Mutating an antibody against an ESAT-6-like protein

The target was an ESAT-6-like protein from Chloroflexota. Its site was a helical surface, rich in acidic residues interspersed with basic and aromatic ones. Every structure and outcome described here was computed, not measured.

Target sequence: MMGDLESLMKNNIQADYEILEEAARLFYRQSDDLDQLRRRMIKCMEALEHNGWWGKGADAFYREMDLHVLPTLRRLIDALGSAGWTTRKSADIFADAEDEASDFFRLKK

Starting antibody Fv: VH: EVQLLESGGGLVQPGGSLRLSCAASGFTFSLRVMNWVRQAPGKGLEWVSSISSSSKYIYYADSLKGRFTISRDNSKNTLYLQMNSLRAEDTAVYYCARTTVTGKIIWGQGTLVTVSS VL: QSVLTQPPSASGTPGQRVTISCTGTSSNIGRHNERSWYQQLPGTAPKLLIYGNNKRPSGVPNRFSGSKSGTSASLAISGLRSEDFADYYCGTTEGSPFRLVFGGGTRLEIK

The two are predicted to dock like this:
Amino acid sequence: MMGDLESLMKNNIQADYEILEEAARLFYRQSDDLDQLRRRMIKCMEALEHNGWWGKGADAFYREMDLHVLPTLRRLIDALGSAGWTTRKSADIFADAEDEASDFFRLKK
Amino acid sequence: EVQLLESGGGLVQPGGSLRLSCAASGFTFSLRVMNWVRQAPGKGLEWVSSISSSSKYIYYADSLKGRFTISRDNSKNTLYLQMNSLRAEDTAVYYCARTTVTGKIIWGQGTLVTVSS
Amino acid sequence: QSVLTQPPSASGTPGQRVTISCTGTSSNIGRHNERSWYQQLPGTAPKLLIYGNNKRPSGVPNRFSGSKSGTSASLAISGLRSEDFADYYCGTTEGSPFRLVFGGGTRLEIK
């Protein structure tokens, strides 16, 4: 009976940490995917400039990309990376708390 | 007290295999990301591999792809590194490490692997 | 892909202060990463000195301190002692893929 309760509590704690690991990985993965997209967009813009797309319309496009679109994308990339880092750090904090609880029981015998 | 104790190092010929173990105590092993880090004689620290708490996500240094396999047994609080097709450049002290995203690493004492004819 | 650059050596005299630099490249992960520092005495395993840019674990004297500004981090050691002769590594953690990145190490000599 006591073993069944302990097993249930242990499974719930483990599942909670696995959810945090998955969420952190997802945030980091999305951040990285968007950064790859951003780099590919930059390569496309460089190819357009190299192949002679110039003029007032092209200049306006390059300015809009440089001043607004790419910086906004960078901010989103940073926010997703920060969310991943924060989620991973939260998992570490909960594991530290679990360690402290386990140490307390070992010392008390 | 948190402790990490590596074992299984030794002398092996090129092309051979070796399995390293790391016994963990003093913390909740099943909730931690674990890593192997190695250091060749007179050289710096080189990350080898990481494994997530439930083994769902596993990563390796690019230069080692296909030759090494990290694993863990959470019921035994033990981390493993299976090393196959060993080469002279794999000669190093291998450290087990409990890690966090903030860099709060607990290091083992290391086990020496020597790959020599 | 993060790269951490440290000077290969540093020196100081007993009682003085020394600073060891650790410079990273700008990257998606590098902007959010925290820096850590490890001391390795001759013939021993690395030991944690600093994590989270500037936090000391229990048992590390307060004469060791860390800081970070942008992609550059520093370990400062004040009141140098002969036992501070060691190799010092900076590190950072990437979150996806999860991996550790280390600088090349700095050998500190006490003259």

Numbering is sequential along each chain, rather than by an antibody scheme. Antibody residues are labelled HC (heavy chain) or LC (light chain), and unlabelled residues belong to the target. Initially, CDR-H1 lay against Q14, Y17 and the stretch from A95 to D99, and CDR-H2 met E18, E21, E22 and R25. CDR-H3 covered W85, R88, K89 and D92, while the light chain reached Y28, S82 and W85. Each mutant was built from, and compared with, the best design so far, called the working design.

The first mutant combined HC V101→Y with LC F98→L. The valine packed against W85, R88 and K89 and hydrogen-bonded to D92 through its backbone, while the phenylalanine grazed R88. The predicted effect was strongly negative, and no reliable binding pose emerged. Tyrosine may have been too bulky for the valine's niche, although the leucine could also have been responsible.

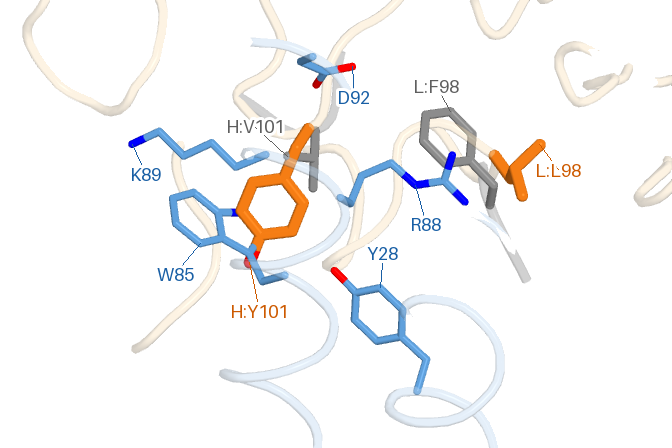
HC V101→Y and LC F98→L overlaid on the earlier pose near Y28, W85, R88, K89 and D92, with old side chains gray, new ones orange and target residues blue. These views use one predicted model apiece and draw its polar contacts as dashes; the text counts only contacts that most of the models share.

Next came HC G26→V, HC S53→Y and LC G95→L. HC G26 had no stable contact, HC S53 hydrogen-bonded to E21 through both backbone and side chain, and LC G95 brushed Y28. The mutant was far inferior by the score and could not be placed confidently. Each mutation enlarged a small loop residue, so crowding or backbone strain was plausible at any of them.

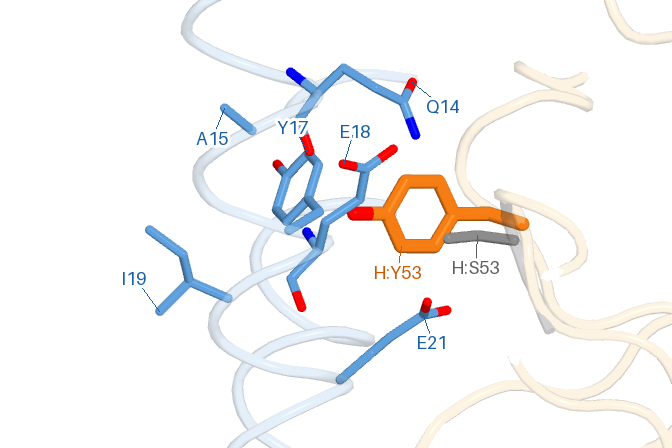
HC S53→Y overlaid on the earlier pose beside Y17, E18 and E21.

HC V33→I and HC T100→I altered a valine at the fringe of E21 and R88 and a threonine resting on D92. The pair was predicted to be neutral. Both isoleucines reproduced the old contacts, suggesting that extra hydrocarbon offered little beside these charged residues.

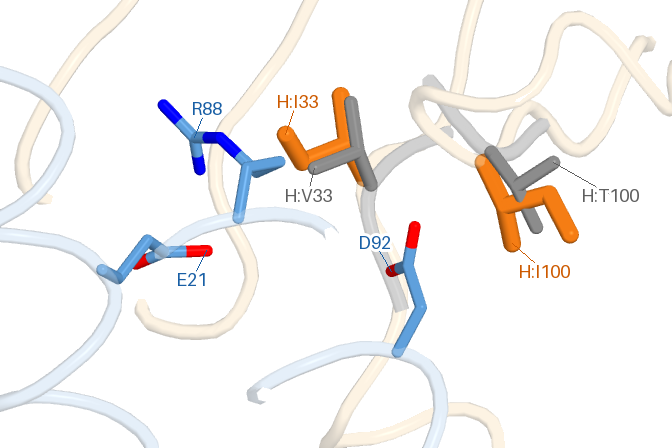
HC V33→I and HC T100→I with E21, R88 and D92.

LC I29→S replaced a CDR-L1 residue that had no persistent contact with the target. It was predicted to boost binding and entered the working design. The serine only skimmed D78, too little to explain the gain. Removing the isoleucine may have let the loop settle differently.

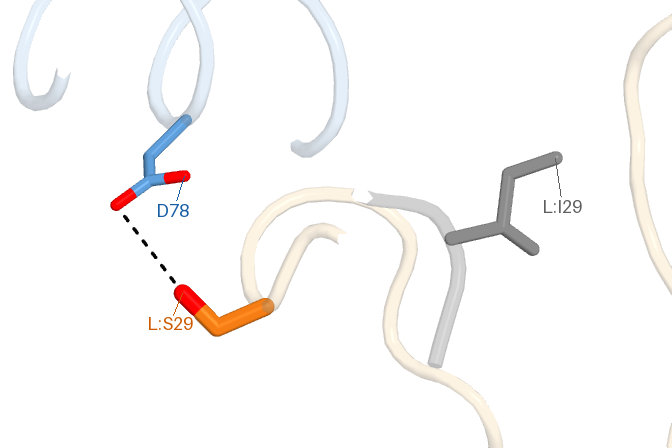
LC I29→S near D78, with the old binder overlaid on the new pose.

HC T100→Q was then paired with LC H32→P. The threonine lay against D92, and the histidine now packed on S82 and W85 and hydrogen-bonded to S82. The combination was predicted to be beneficial, and both mutations were kept. The glutamine stayed on D92 and added a hydrogen bond to D96, while the proline retained only W85. LC R31 gained packing on G81, and HC Y57 lost its hydrogen bonds to E22 and R25. The longer polar side chain probably suited the acidic patch, and proline may have stiffened CDR-L1, but their contributions were not separated.

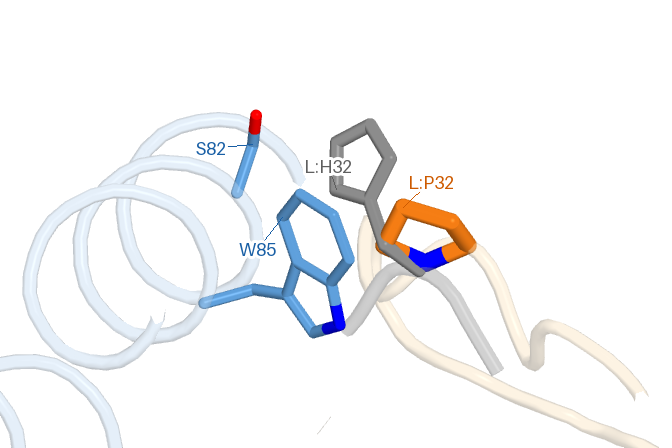
LC H32→P beside S82 and W85.

HC L31→P changed a leucine that touched Q14, Y17, A95 and E98, with a backbone hydrogen bond to Y17. Predicted binding was essentially unchanged, so the leucine stayed. Proline kept only the packing on Y17 and A95. HC S30 lost its backbone bond to Q14, while HC Y57 gained contact with E21. Nonpolar cover for Y17 and A95 may have been the leucine's main role.

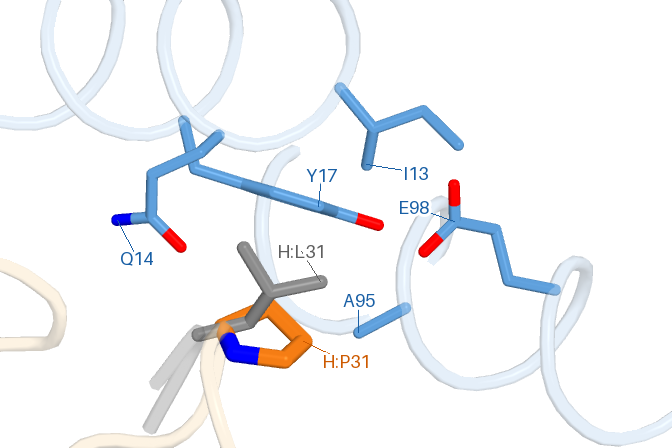
HC L31→P among I13, Q14, Y17, A95 and E98.

HC S52→K put a positive charge where serine lightly touched E21. It was predicted to diminish binding sharply, leaving no dependable pose. Although lysine can pair with glutamate, there was probably too little room for its long side chain.

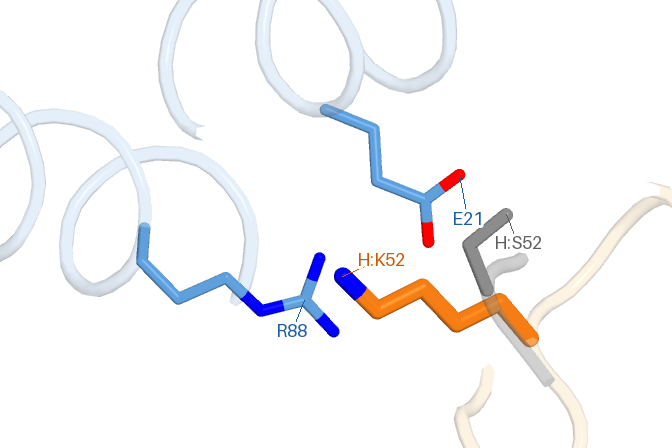
HC S52→K with E21 and R88.

LC R31→T removed an arginine that lay on Y28 and G81 and formed a salt bridge with D32. The mutation was predicted to be neutral and was not retained. Threonine packed on W85 instead, and the backbone hydrogen bond between LC G30 and S82 disappeared. The new packing may have offset the losses, or the salt bridge may have been worth little.

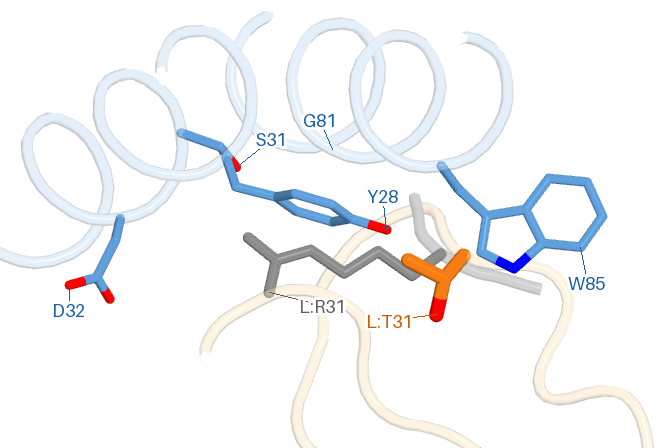
LC R31→T amid Y28, S31, D32, G81 and W85.

Another mutant carried HC R98→Y and LC G30→Y. The arginine made glancing contact with D99, and the glycine supplied the backbone bond to S82. The pair was predicted to be strongly deleterious. HC Y98 had no stable target contact, LC Y30 packed on D78 without the S82 bond, and HC Y57 regained its bond to E22. Either losing a positive charge near the acidic patch or distorting CDR-L1 could have accounted for the decline.

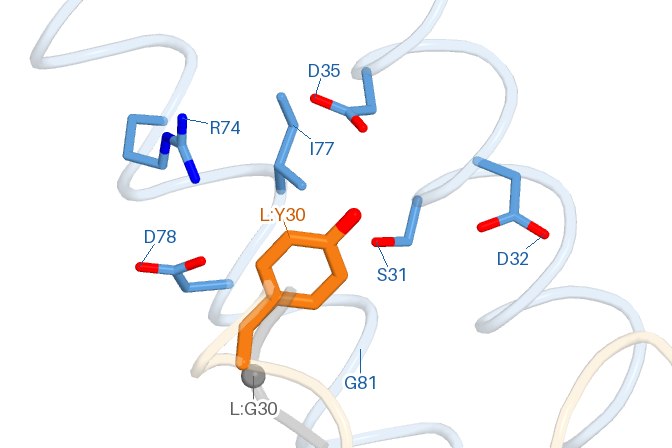
LC G30→Y near D32, D35, I77, D78 and G81.

LC S96→L enlarged a residue that by now only brushed Y28. The mutant was equivalent by the score, and the serine remained. Leucine packed on Y28 and HC Y57 bonded to E22, but HC V101 lost its backbone bond to D92. The gains and the loss may have cancelled.

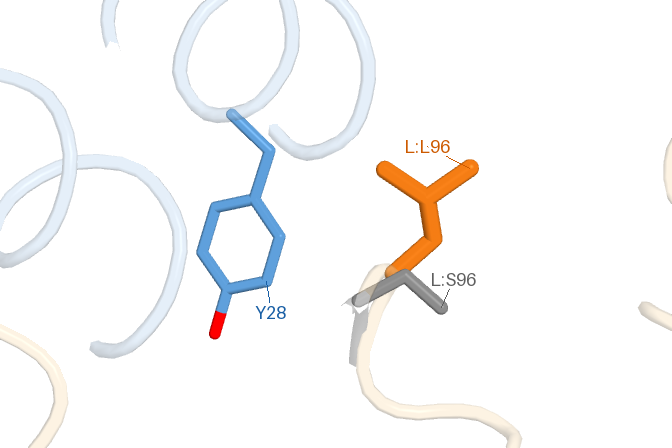
LC S96→L beside Y28.

HC Y57→R and LC R31→M replaced the tyrosine lying on E22 and R25 and the arginine engaging Y28, G81 and D32. The predicted effect was negative. HC R57 formed a salt bridge with E22 but pressed against the like-charged R25, and HC K56 lost its own bridge to E22. Methionine kept only Y28, and the bond from LC G30 to S82 was lost. Since LC R31 had proved replaceable by threonine, repulsion from R25 was a plausible, though unisolated, cause.

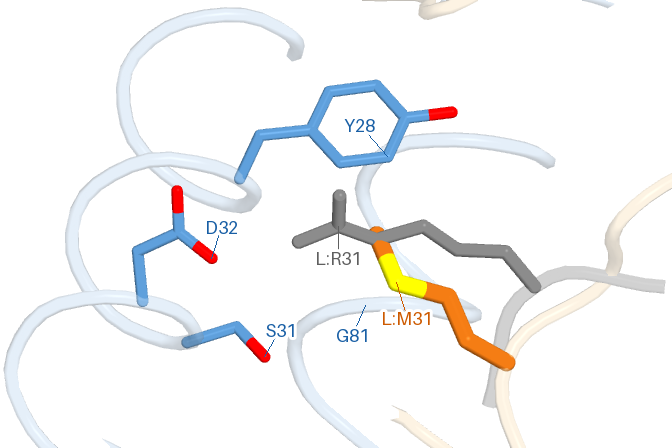
LC R31→M with Y28, S31, D32 and G81.

HC S53→G, HC V101→I and LC S29→L were made together. HC S53 touched Y17 and bonded to E21, HC V101 occupied its niche by W85, R88 and K89, and LC S29 loosely bordered D35, D78 and their neighbours. The mutant was superior by the score and became the working design. Glycine kept the backbone bond to E21, and HC S52 and HC S54 gained hydrogen bonds to that glutamate, although HC K56 lost its bridge to E22. Isoleucine preserved the valine's contacts, and leucine packed on D35. Glycine may have let CDR-H2 close around E21, but any of the three could have contributed.

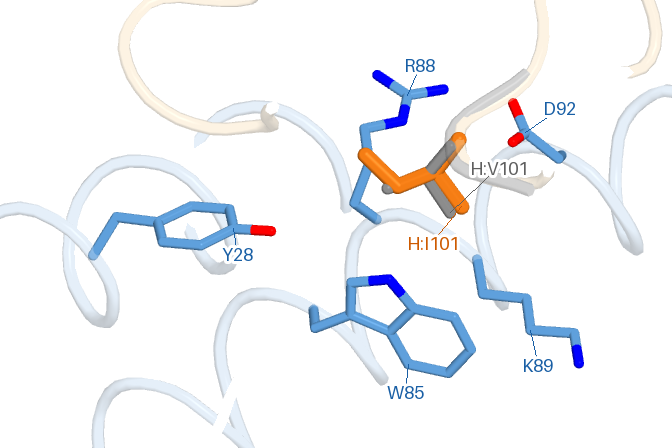
HC V101→I with Y28, W85, R88, K89 and D92.

HC I101→V, LC L29→I and LC P32→S changed residues that packed on the W85–K89 stretch, D35 and W85, respectively. Together they were predicted to diminish binding and were discarded. Valine and serine kept their predecessors' contacts, whereas LC I29 scarcely reached D35. These small differences did not clearly explain the outcome, though a looser fit or a more flexible CDR-L1 was possible.

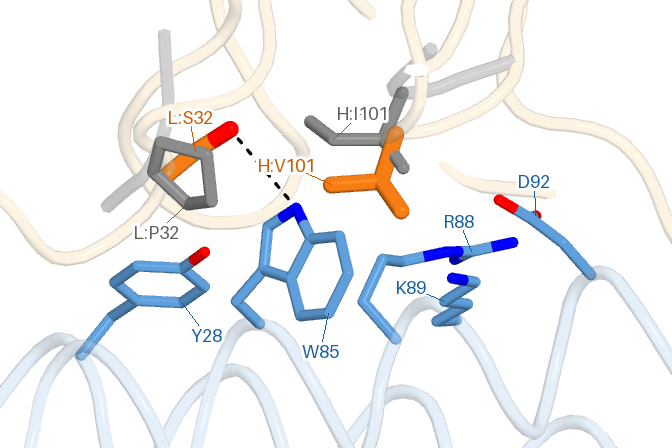
HC I101→V and LC P32→S near W85, R88, K89 and D92.

LC F98→D exchanged an aromatic ring, now packed on R88, for a carboxylate. The mutation was predicted to be severely deleterious. Aspartate formed salt bridges with R25 and R88, LC P97 gained packing on Y28 and R88, and HC L31 reached I13. However, HC S52 and HC G53 lost their bonds to E21. The new ion pairs apparently could not repay the loss of the ring and the disturbance of CDR-H2.

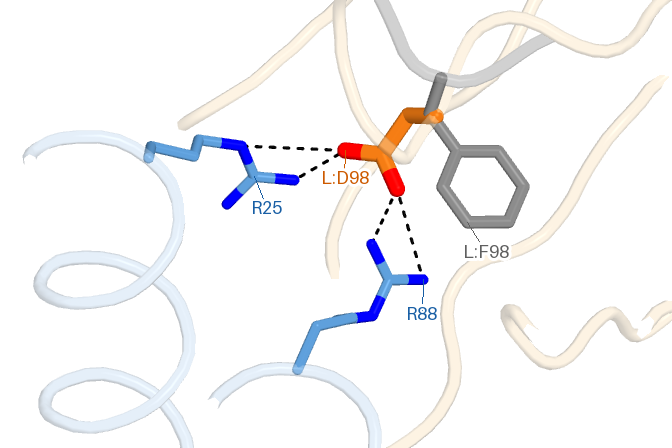
LC F98→D with R25 and R88.

HC F27→V, HC G53→Y and LC S96→T altered a marginal contact with D99, a backbone bond to E21 and packing on Y28, respectively. The mutant was far inferior by the score and adopted a different pose. HC Y53 lay on R39 and I42 with a backbone bond to E46, LC T96 met W54, and HC V27 had no lasting contact. Both mutants with tyrosine at HC position 53 thus lost the original pose, suggesting a lack of space there, although each carried other mutations.

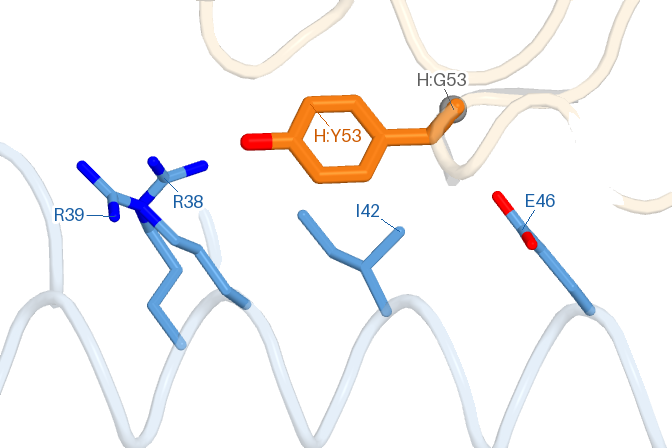
HC G53→Y near R38, R39, I42 and E46, with the old binder overlaid on the new pose.

The best design carried HC S53→G, HC T100→Q, HC V101→I, LC I29→L and LC H32→P. It was predicted to bind far better than the starting antibody, with a confidently modelled interface.

Final sequence: VH: EVQLLESGGGLVQPGGSLRLSCAASGFTFSLRVMNWVRQAPGKGLEWVSSISGSSKYIYYADSLKGRFTISRDNSKNTLYLQMNSLRAEDTAVYYCARTQITGKIIWGQGTLVTVSS VL: QSVLTQPPSASGTPGQRVTISCTGTSSNLGRPNERSWYQQLPGTAPKLLIYGNNKRPSGVPNRFSGSKSGTSASLAISGLRSEDFADYYCGTTEGSPFRLVFGGGTRLEIK

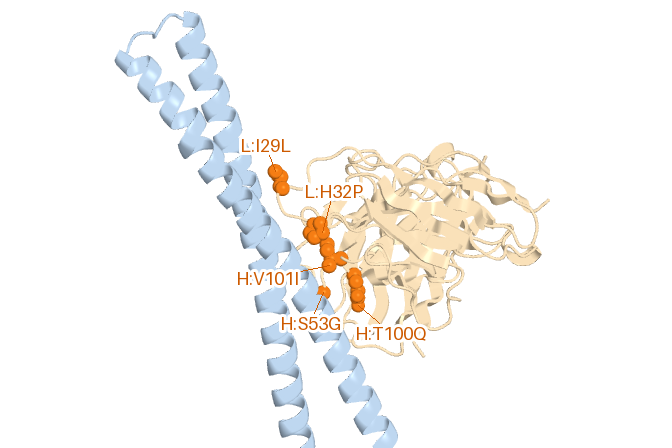
The final complex, with the target pale blue, the binder pale orange and side chains that differ from the start as orange spheres.

Overall, the predictions favored small residues at HC positions 52 to 54, hydrogen-bonding to E21, and a branched aliphatic residue at HC position 101 against W85, R88 and K89. The acidic patch of D92, D96 and D99 was served by the hydrogen-bond donors HC T28, HC R32 and HC Q100, while Y17 and A95 accepted leucine or proline at HC position 31. On the light chain, the favored design placed phenylalanine on R88, proline on W85 and leucine by D35, with some latitude at LC positions 31 and 96.

The predictions disfavored lysine at HC position 52 and aspartate at LC position 98, despite opposite charges nearby. With less certainty, because mutations came in groups, they also argued against tyrosine at HC positions 53 and 101, a positive charge beside R25, and bulky replacements for loop glycines.